The target is a KTSC domain-containing protein from an unclassified Pseudomonas species, and the chain shown may be just one domain of it.

Target sequence: MQRYKNLSGESGVIAFEIREGAILIEFHDQSLYLYNTEKPGTAALAQLQKLANAGQGLNSYITRHIGKNYFDKIR

The binder is a nanobody, a single antibody domain that usually grips its target with three loops, CDR1, CDR2 and CDR3. Residues are numbered straight along each chain, not by an antibody scheme.

Starting design: QVQLVETGGGLVQAGGSLRLSCAASGSTSSLNGAGWFRQAPGKEREFVATINKDGSYTYYADSVKGRFTISRDNGKNMVYLQMHSLKPEDTAIYYCAATYPGVIRGTDEAAYWGQGTQVTVSS

Predicted starting complex, target first:
Amino acid sequence: MQRYKNLSGESGVIAFEIREGAILIEFHDQSLYLYNTEKPGTAALAQLQKLANAGQGLNSYITRHIGKNYFDKIR
Amino acid sequence: QVQLVETGGGLVQAGGSLRLSCAASGSTSSLNGAGWFRQAPGKEREFVATINKDGSYTYYADSVKGRFTISRDNGKNMVYLQMHSLKPEDTAIYYCAATYPGVIRGTDEAAYWGQGTQVTVSS
């Protein structure tokens, strides 16, 4: 897991891990969500990976465009 | 869709207590994170407190730590904010917020907002 930069200082996301065709996103409560090409789909996944690396706008994008459309809640 | 409705606001003397309630209705089963924000006149909406789905994680703004407690009752689709030792600086409209995954910390991370309830603390 790579630490999310959290450039705004006000994000619920703490860490992420980019994988081939997927991303894992961890929140401050240590909950872990899997996003992939099935859910939310290839275009949204690419945006998630881009914003995760950028360190800003990730959770806002999830809230606005993805909602409950994650593939699995790991923990 | 989801609706959030806050109740419990009002006028209170400094040092007093209030309990705010947030009732969620609609398609609430996939909601996870919840929180409270507030907005004083002429100021931006600011974070107050956040809670995760099972209540195992809470986090508070420094200005309210030790005085405010967030809790929830998922069976009733309720989120609460218990406020003690209220100060004039706590005067604001208080907003309930909810989201789908994880935890809310920023205003741009809320999927739904309530309409707000006014809290006024007189000196």
């Amino acid at each position: 897991m790579q630490r999310y930069k959290n450039l705004s200082g006000e994000s619920g996301v703490i860490a992420f891990e980019i994988r081939e065709g997927a991303i894992l996103i961890e929140f401050h409560d240590q909950s872990l969500y899997l996003y992939n090409t099935e859910k939310p789909g290839t275009a949204a996944l690419a945006q998630l990976q881009k914003l995760a690396n950028a360190g800003q706008g990730l959770n806002s994008y999830i809230t606005r465009h993805i909602g409950k459309n994650y593939f699995d809640k790991i923990r | 869709q989801v609706q959030l409705v806050e109740t419990g606001g009002g006028l209170v003397q400094a040092g007093g207590s209030l309990r705010l309630s947030c009732a969620a209705s609609g398609s609430t089963s996939s909601l996870n994170g919840a929180g409270w924000f507030r907005q004083a006149p002429g100021k931006e909406r600011e974070f107050v407190a956040t809670i995760n789905k099972d209540g195992s994680y809470t986090y508070y703004a420094d200005s309210v730590k030790g005085r405010f407690t967030i809790s929830r009752d998922n069976g009733k689709n309720m989120v609460y904010l218990q406020m003690h030792s209220l100060k004039p600086e706590d005067t604001a409209i208080y907003y309930c917020a909810a989201t789908y995954p994880g935890v809310i910390r920023g205003t741009d991370e809320a999927a739904y907002w309530g309409q707000g309830t006014q809290v006024t603390v007189s000196s």

Every structure and ranking here is a computer prediction, and none has been tested in the laboratory.

In the starting model, CDR3 does most of the work. The binder's Pro101 sits against the target's Phe27, Tyr33 and Ile62, while the backbone of the binder's Gly102 hydrogen-bonds to Tyr33. Further along, the binder's Arg105 lies on Ser11 and Gly12, Gly106 pairs backbone to backbone with Glu10, and Glu109 hydrogen-bonds to Ser11, Asn59 and the backbone of Gly12. CDR2 covers the target's Asp29 and His28 with the binder's Asn52 and Tyr57. In CDR1, the binder's Ser30 rests on Lys68. Each trial below changes the working design, which is the best one so far.

Trial 1: Late in CDR3, the binder's Asp108 touches the target's Ser60 and Ala110 lightly meets Thr63. What do tyrosine in place of Asp108 and isoleucine in place of Ala110 do?

Result: The pair is computed to be strongly unfavorable, and the working design stays. Neither new side chain settles into a trustworthy position, so the contacts cannot explain the drop. Both are much bulkier than what they replace, which may be too much here, but the trial cannot say which one matters.

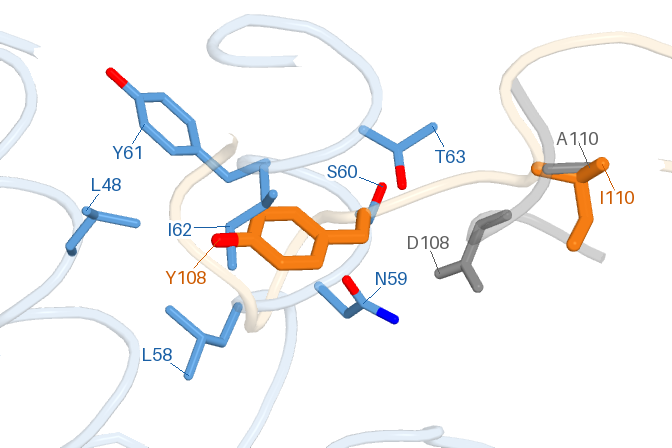
Tyrosine in place of Asp108 and isoleucine in place of Ala110, laid onto the earlier pose near the target's Asn59, Ser60 and Thr63, with old side chains gray, new ones orange and the target blue. Each close-up shows one of several predicted models, with close polar atoms joined by dashes; the discussion ignores those that don't recur across predictions.

Trial 2: The binder's Gly102 has no side chain and meets the target's Tyr33 through its backbone. What does asparagine in place of Gly102 do?

Result: Computed binding goes down sharply, so the change is dropped. Asn102 gains a hydrogen bond to the target's Asp29 and touches Ser31, but the backbone bond to Tyr33 disappears and the neighboring Pro101 loses Tyr33 too. The added side chain probably disturbs a close fit, and the new polar contact does not make up for it.

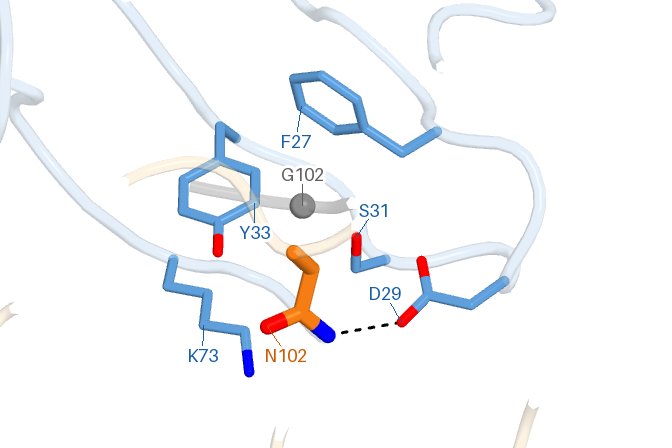
Asparagine in place of Gly102, near the target's Asp29, Ser31 and Tyr33.

Trial 3: Asp108 returns, this time alone. Does its negative charge matter beside the target's Ser60? The change is serine in place of Asp108.

Result: Predicted binding is about the same, and the working design is kept. Ser108 only grazes Ser60 and Thr63, while the binder's Val103 picks up Gly12 and Arg105 reaches His28. The charge at 108 seems to contribute little, which fits a neighbor that carries no charge.

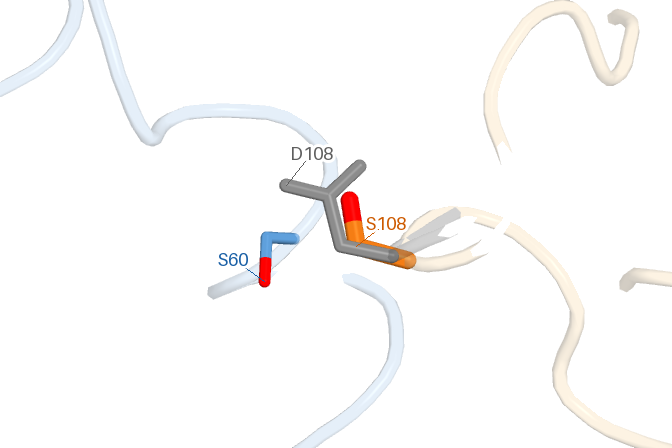
Serine in place of Asp108, near the target's Ser60.

Trial 4: The binder's Arg105 and Gly106 run beside the target's Ser11, Gly12 and Glu10. What do lysine in place of Arg105 and asparagine in place of Gly106 do?

Result: The modelled interface deteriorates badly, and neither change is carried forward. Lys105 leaves Ser11 and Gly12 for His28. Asn106 now bonds to the Glu10 backbone through its side chain, replacing the former backbone pairing. Keeping the positive charge at 105 is evidently not enough to save the pair, though the two effects cannot be separated.

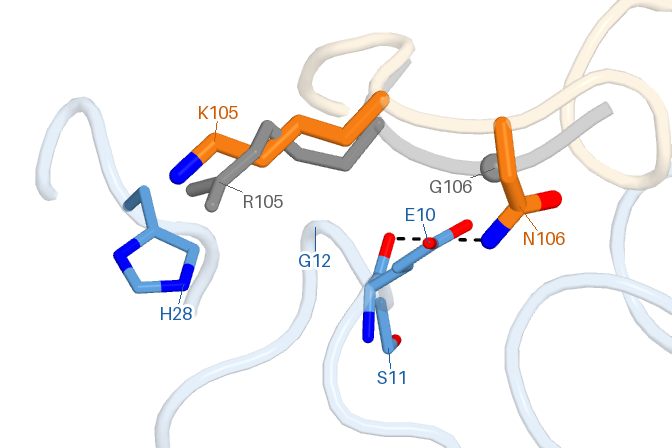
Lysine in place of Arg105 and asparagine in place of Gly106, near the target's Glu10, Ser11, Gly12 and His28.

Trial 5: The binder's Asn32, in CDR1, lightly meets the target's Tyr33, Tyr70 and Lys73, and Pro101 fills the greasy patch next door. What do methionine in place of Asn32 and leucine in place of Pro101 do?

Result: The variant ranks far lower than the working design, which stands. The model gives no dependable placement for either residue, so the contacts leave the cause open. Both changes add flexible, oily side chains, and more grease alone does not appear to help.

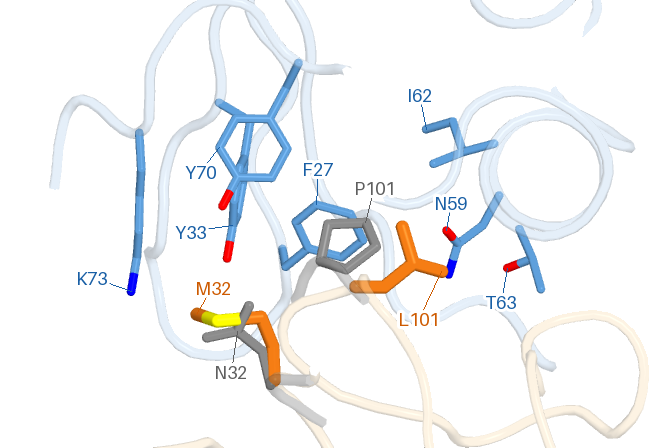
Methionine in place of Asn32 and leucine in place of Pro101, laid onto the earlier pose near the target's Phe27, Tyr33, Ile62 and Tyr70.

Trial 6: The binder's Glu109 holds the target's Ser11, Asn59 and Gly12 by hydrogen bonds. Can an aromatic ring do that job? The change is tyrosine in place of Glu109.

Result: Predicted binding is much weaker, and Glu109 stays. Tyr109 covers Glu10, Ser11, Asn59 and Ser60 and keeps its backbone bond to Thr63, but the side-chain hydrogen bonds are gone. Nearby, Arg105 leaves Ser11 and Gly12, and Gly106 loses its pairing with Glu10. The likely reason is that this polar surface needs a hydrogen-bonding acid more than a broad ring.

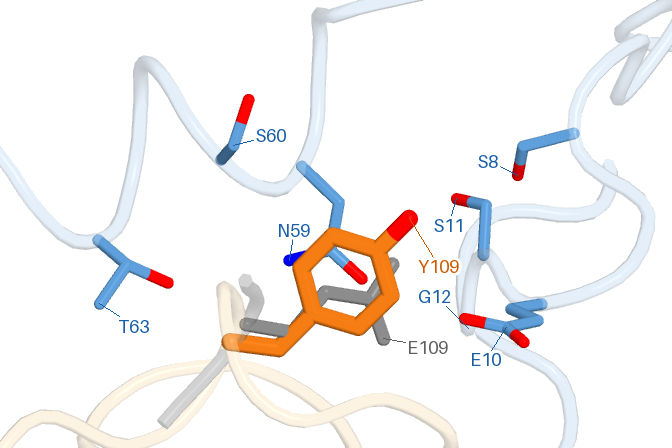
Tyrosine in place of Glu109, near the target's Ser11, Gly12, Asn59 and Thr63.

Trial 7: The target's Glu10 is negative and lies beside the binder's Gly106. Does arginine in place of Gly106 make use of that charge?

Result: The change is computed to be highly unfavorable and is not kept. Arg106 touches Glu10 and bonds to the backbone of Ser8, and the binder's Arg105 even forms a salt bridge with Glu10. Yet the backbone pairing at 106 is lost, and Arg105 gives up Gly12. A large side chain probably costs more here than the added charge returns.

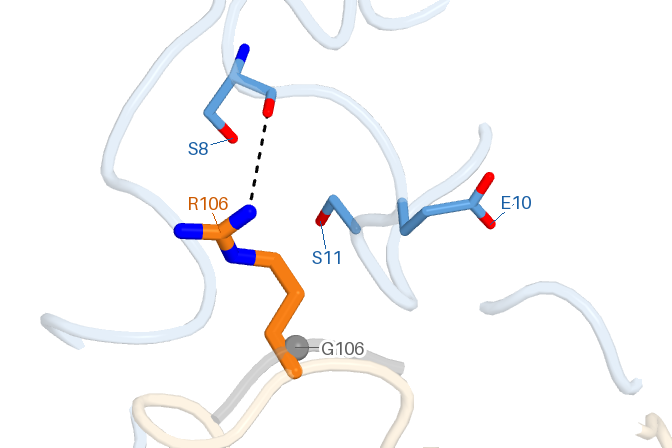
Arginine in place of Gly106, near the target's Ser8, Glu10 and Ser11.

Trial 8: Back at the binder's Gly102, the target offers Phe27 and Tyr33 close by. Would a small oily side chain suit them? The change is valine in place of Gly102.

Result: Computed binding falls steeply, leaving the working design in place. Val102 does touch Phe27, Asp29 and Tyr33, but the backbone bond to Tyr33 goes, the binder's Tyr100 loses Lys68, and Pro101 shifts from Tyr33 toward Asn59 and Thr63. As with asparagine, any side chain here seems to push the loop out of place.

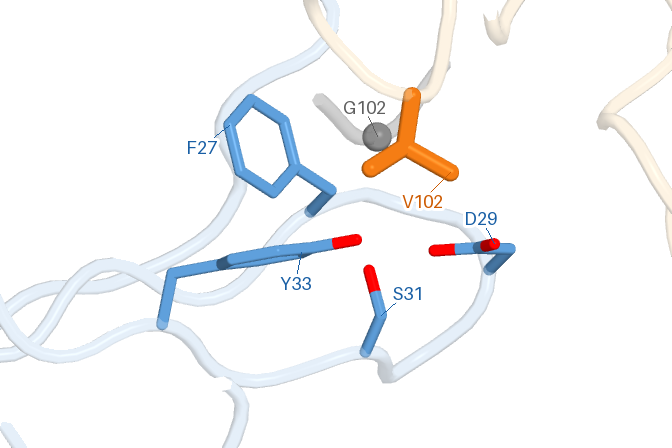
Valine in place of Gly102, near the target's Phe27, Asp29 and Tyr33.

Trial 9: What happens with glycine in place of Ser30, which rests on the target's Lys68, together with leucine in place of Gly102?

Result: This variant ranks far below the working design, and both changes are set aside. Neither residue has a reliable modelled position, so the contacts explain little. Leucine's bulk at 102 is a plausible cause, but the loss of Ser30 could contribute.

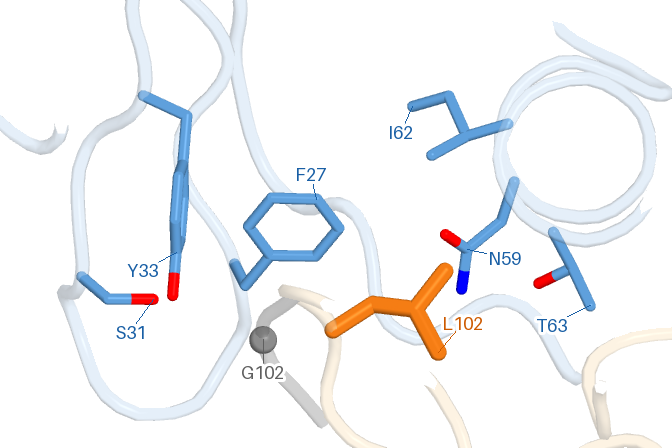
Leucine in place of Gly102, from the variant that also has glycine in place of Ser30, near the target's Phe27, Tyr33 and Ile62.

Trial 10: The binder's Ala111, at the end of CDR3, just brushes the target's Thr63. Does leucine in place of Ala111 make better use of the spot?

Result: The modelled interface gets worse, and alanine remains. Leu111 gains a firmer hold on Thr63, and new hydrogen bonds form to Thr63, Asn59 and Ser60 from elsewhere in the loop. In exchange, Pro101 loses Phe27 and Gly102 loses its bond to Tyr33. The larger side chain probably shifts the loop away from its central contacts.

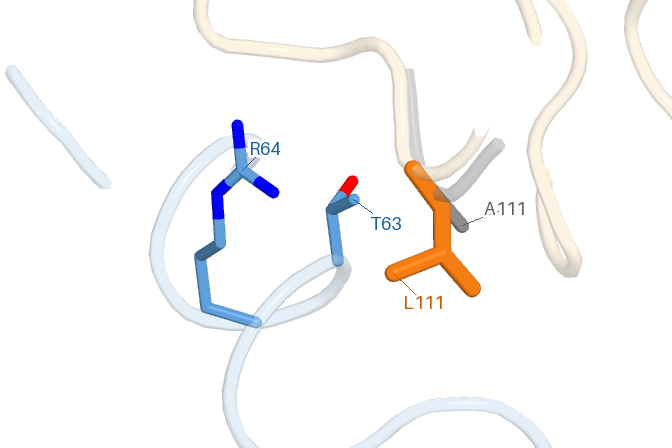
Leucine in place of Ala111, near the target's Thr63 and Arg64.

Trial 11: The binder's Pro101 sits among the target's Phe27, Tyr33 and Ile62. What does valine in place of Pro101 do?

Result: Predicted binding is much stronger, and Val101 joins the working design. It keeps Phe27 and Tyr33 and trades Ile62 for Tyr70. Around it, the binder's Asn32 gains a hydrogen bond to Tyr33, Val103 reaches Gly12 and Arg105 reaches Glu10. A compact oily side chain suits these aromatic neighbors, though the contacts alone hardly account for so large a gain.

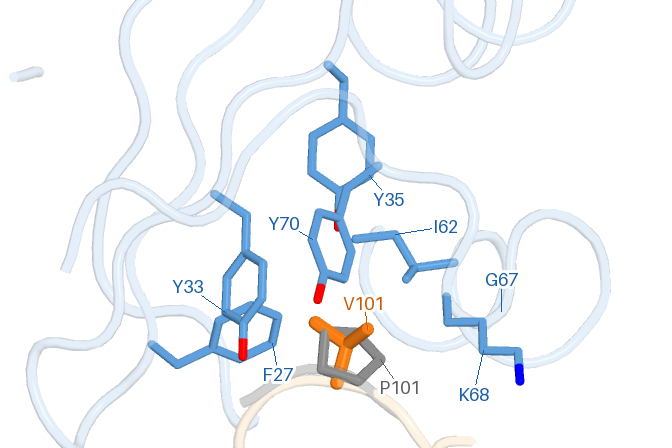
Valine in place of Pro101, near the target's Phe27, Tyr33, Ile62 and Tyr70.

Trial 12: With Val101 in place, what do glycine in place of Tyr57, which covers the target's His28 and Asp29, and asparagine in place of Gly102 do?

Result: The pair is computed to be very unfavorable, and the working design is unchanged. The model places neither residue with confidence. Removing the ring at 57 leaves nothing to cover His28 and Asp29, which may add to the harm asparagine already showed at 102.

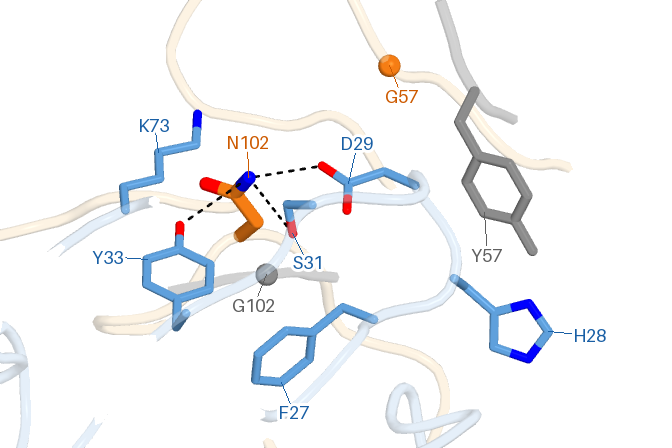
Glycine in place of Tyr57 and asparagine in place of Gly102, near the target's Phe27, His28, Asp29 and Tyr33.

Trial 13: In CDR1, the binder's Ser30 lies on the target's Lys68 and Asn32 bonds to Tyr33. What do threonine in place of Ser30 and tyrosine in place of Asn32 do?

Result: The variant ranks higher, and both changes enter the working design. Thr30 keeps its place on Lys68. Tyr32 gives up the bond to Tyr33 but hydrogen-bonds to Asp29 and lies against Asp29 and Lys73. Tyrosine offers both a ring and a hydroxyl, which probably suits this charged edge, but the gain belongs to the pair.

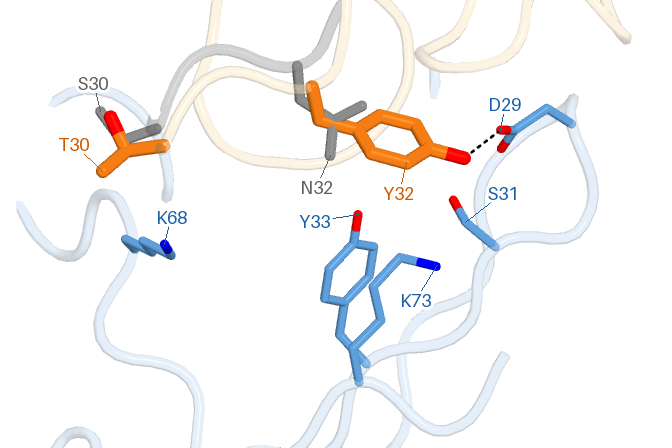
Threonine in place of Ser30 and tyrosine in place of Asn32, near the target's Asp29, Tyr33, Lys68 and Lys73.

Trial 14: Two binder tyrosines now flank the target's Asp29. What do alanine in place of Tyr32 and lysine in place of Tyr57 do?

Result: Computed binding drops heavily, and both tyrosines stay. Ala32 makes no lasting contact with the target, while Lys57 holds Asp29 but loses His28. A positive charge near Asp29 sounds helpful, yet it does not offset the loss of two aromatic side chains.

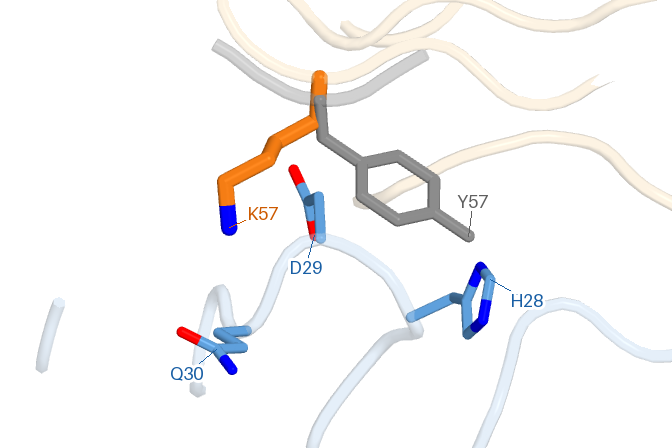
Lysine in place of Tyr57, from the variant that also has alanine in place of Tyr32, near the target's His28 and Asp29.

Trial 15: Do other side chains serve at the same two places? The changes are methionine in place of Tyr32 and proline in place of Tyr57.

Result: Predicted binding is far weaker, so the working design holds. Met32 merely skims Tyr33 and Tyr70 and loses Asp29 and Lys73. Pro57 keeps Asp29, and the binder's Tyr59 takes over His28. Methionine cannot replace tyrosine's hydrogen bond, a likely part of the loss.

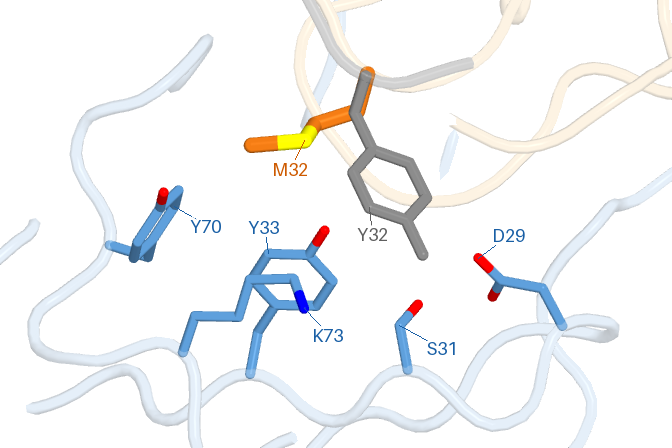
Methionine in place of Tyr32, from the variant that also has proline in place of Tyr57, near the target's Asp29, Tyr33, Tyr70 and Lys73.

Trial 16: What do tyrosine in place of Thr30, on the target's Lys68, and tryptophan in place of Val103, beside Gly12 and Asp29, do?

Result: The modelled interface deteriorates severely, and neither change is kept. Tyr30 still covers Lys68. Trp103 stays on Gly12 but swaps Asp29 for His28, and Arg105 loses Gly12. Tryptophan's size may crowd the loop, although the two changes are not separated.

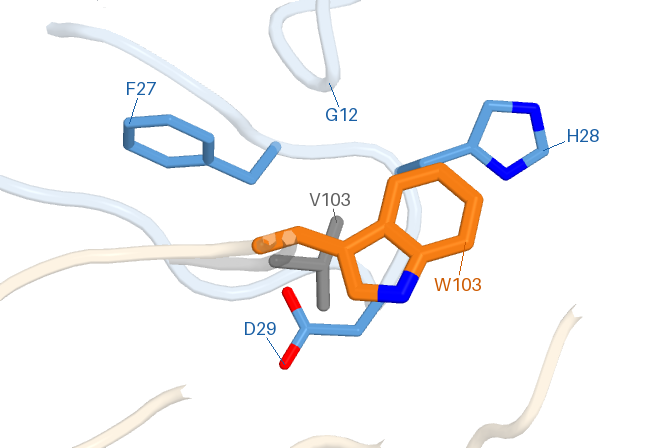
Tryptophan in place of Val103, from the variant that also has tyrosine in place of Thr30, near the target's Gly12, His28 and Asp29.

The best design overall is the one from trial 13, which carries Thr30, Tyr32 and Val101 and is predicted to be far better than the start.

Final design: QVQLVETGGGLVQAGGSLRLSCAASGSTSTLYGAGWFRQAPGKEREFVATINKDGSYTYYADSVKGRFTISRDNGKNMVYLQMHSLKPEDTAIYYCAATYVGVIRGTDEAAYWGQGTQVTVSS

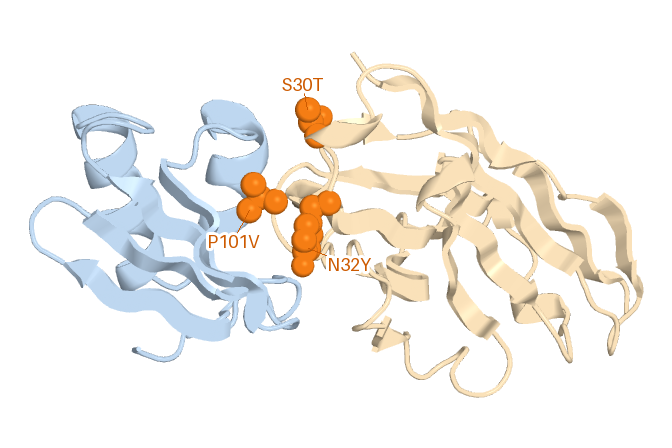
The whole final complex, with the target pale blue, the binder pale orange, and the side chains that differ from the start shown as orange spheres.

What does this target want from a binder? The predictions favor a compact, oily side chain at 101, where valine meets Phe27, Tyr33 and Tyr70. They favor glycine at 102, since asparagine and valine each fail there alone, and glycine at 106, where arginine fails despite gaining contacts with Glu10. At 109 they favor glutamate, whose side chain bonds to Ser11, Asn59 and the Gly12 backbone. Alanine is preferred over leucine at 111, while 108 accepts either aspartate or serine.

Around Asp29, tyrosine at 32 and 57 looks best, and threonine at 30 sits well on Lys68. That advice is less certain, because those positions were only ever changed along with others. The same doubt covers keeping arginine at 105 and valine at 103. Asn52 and Tyr100 hold Asp29 and the Gly67–Lys68 stretch in the final model, but neither was varied.

The main thing to avoid is bulk in the tight parts of CDR3. Several variants gain contacts and still rank lower, so a new contact is worth little if it costs the loop its backbone bonds to Tyr33 and Glu10.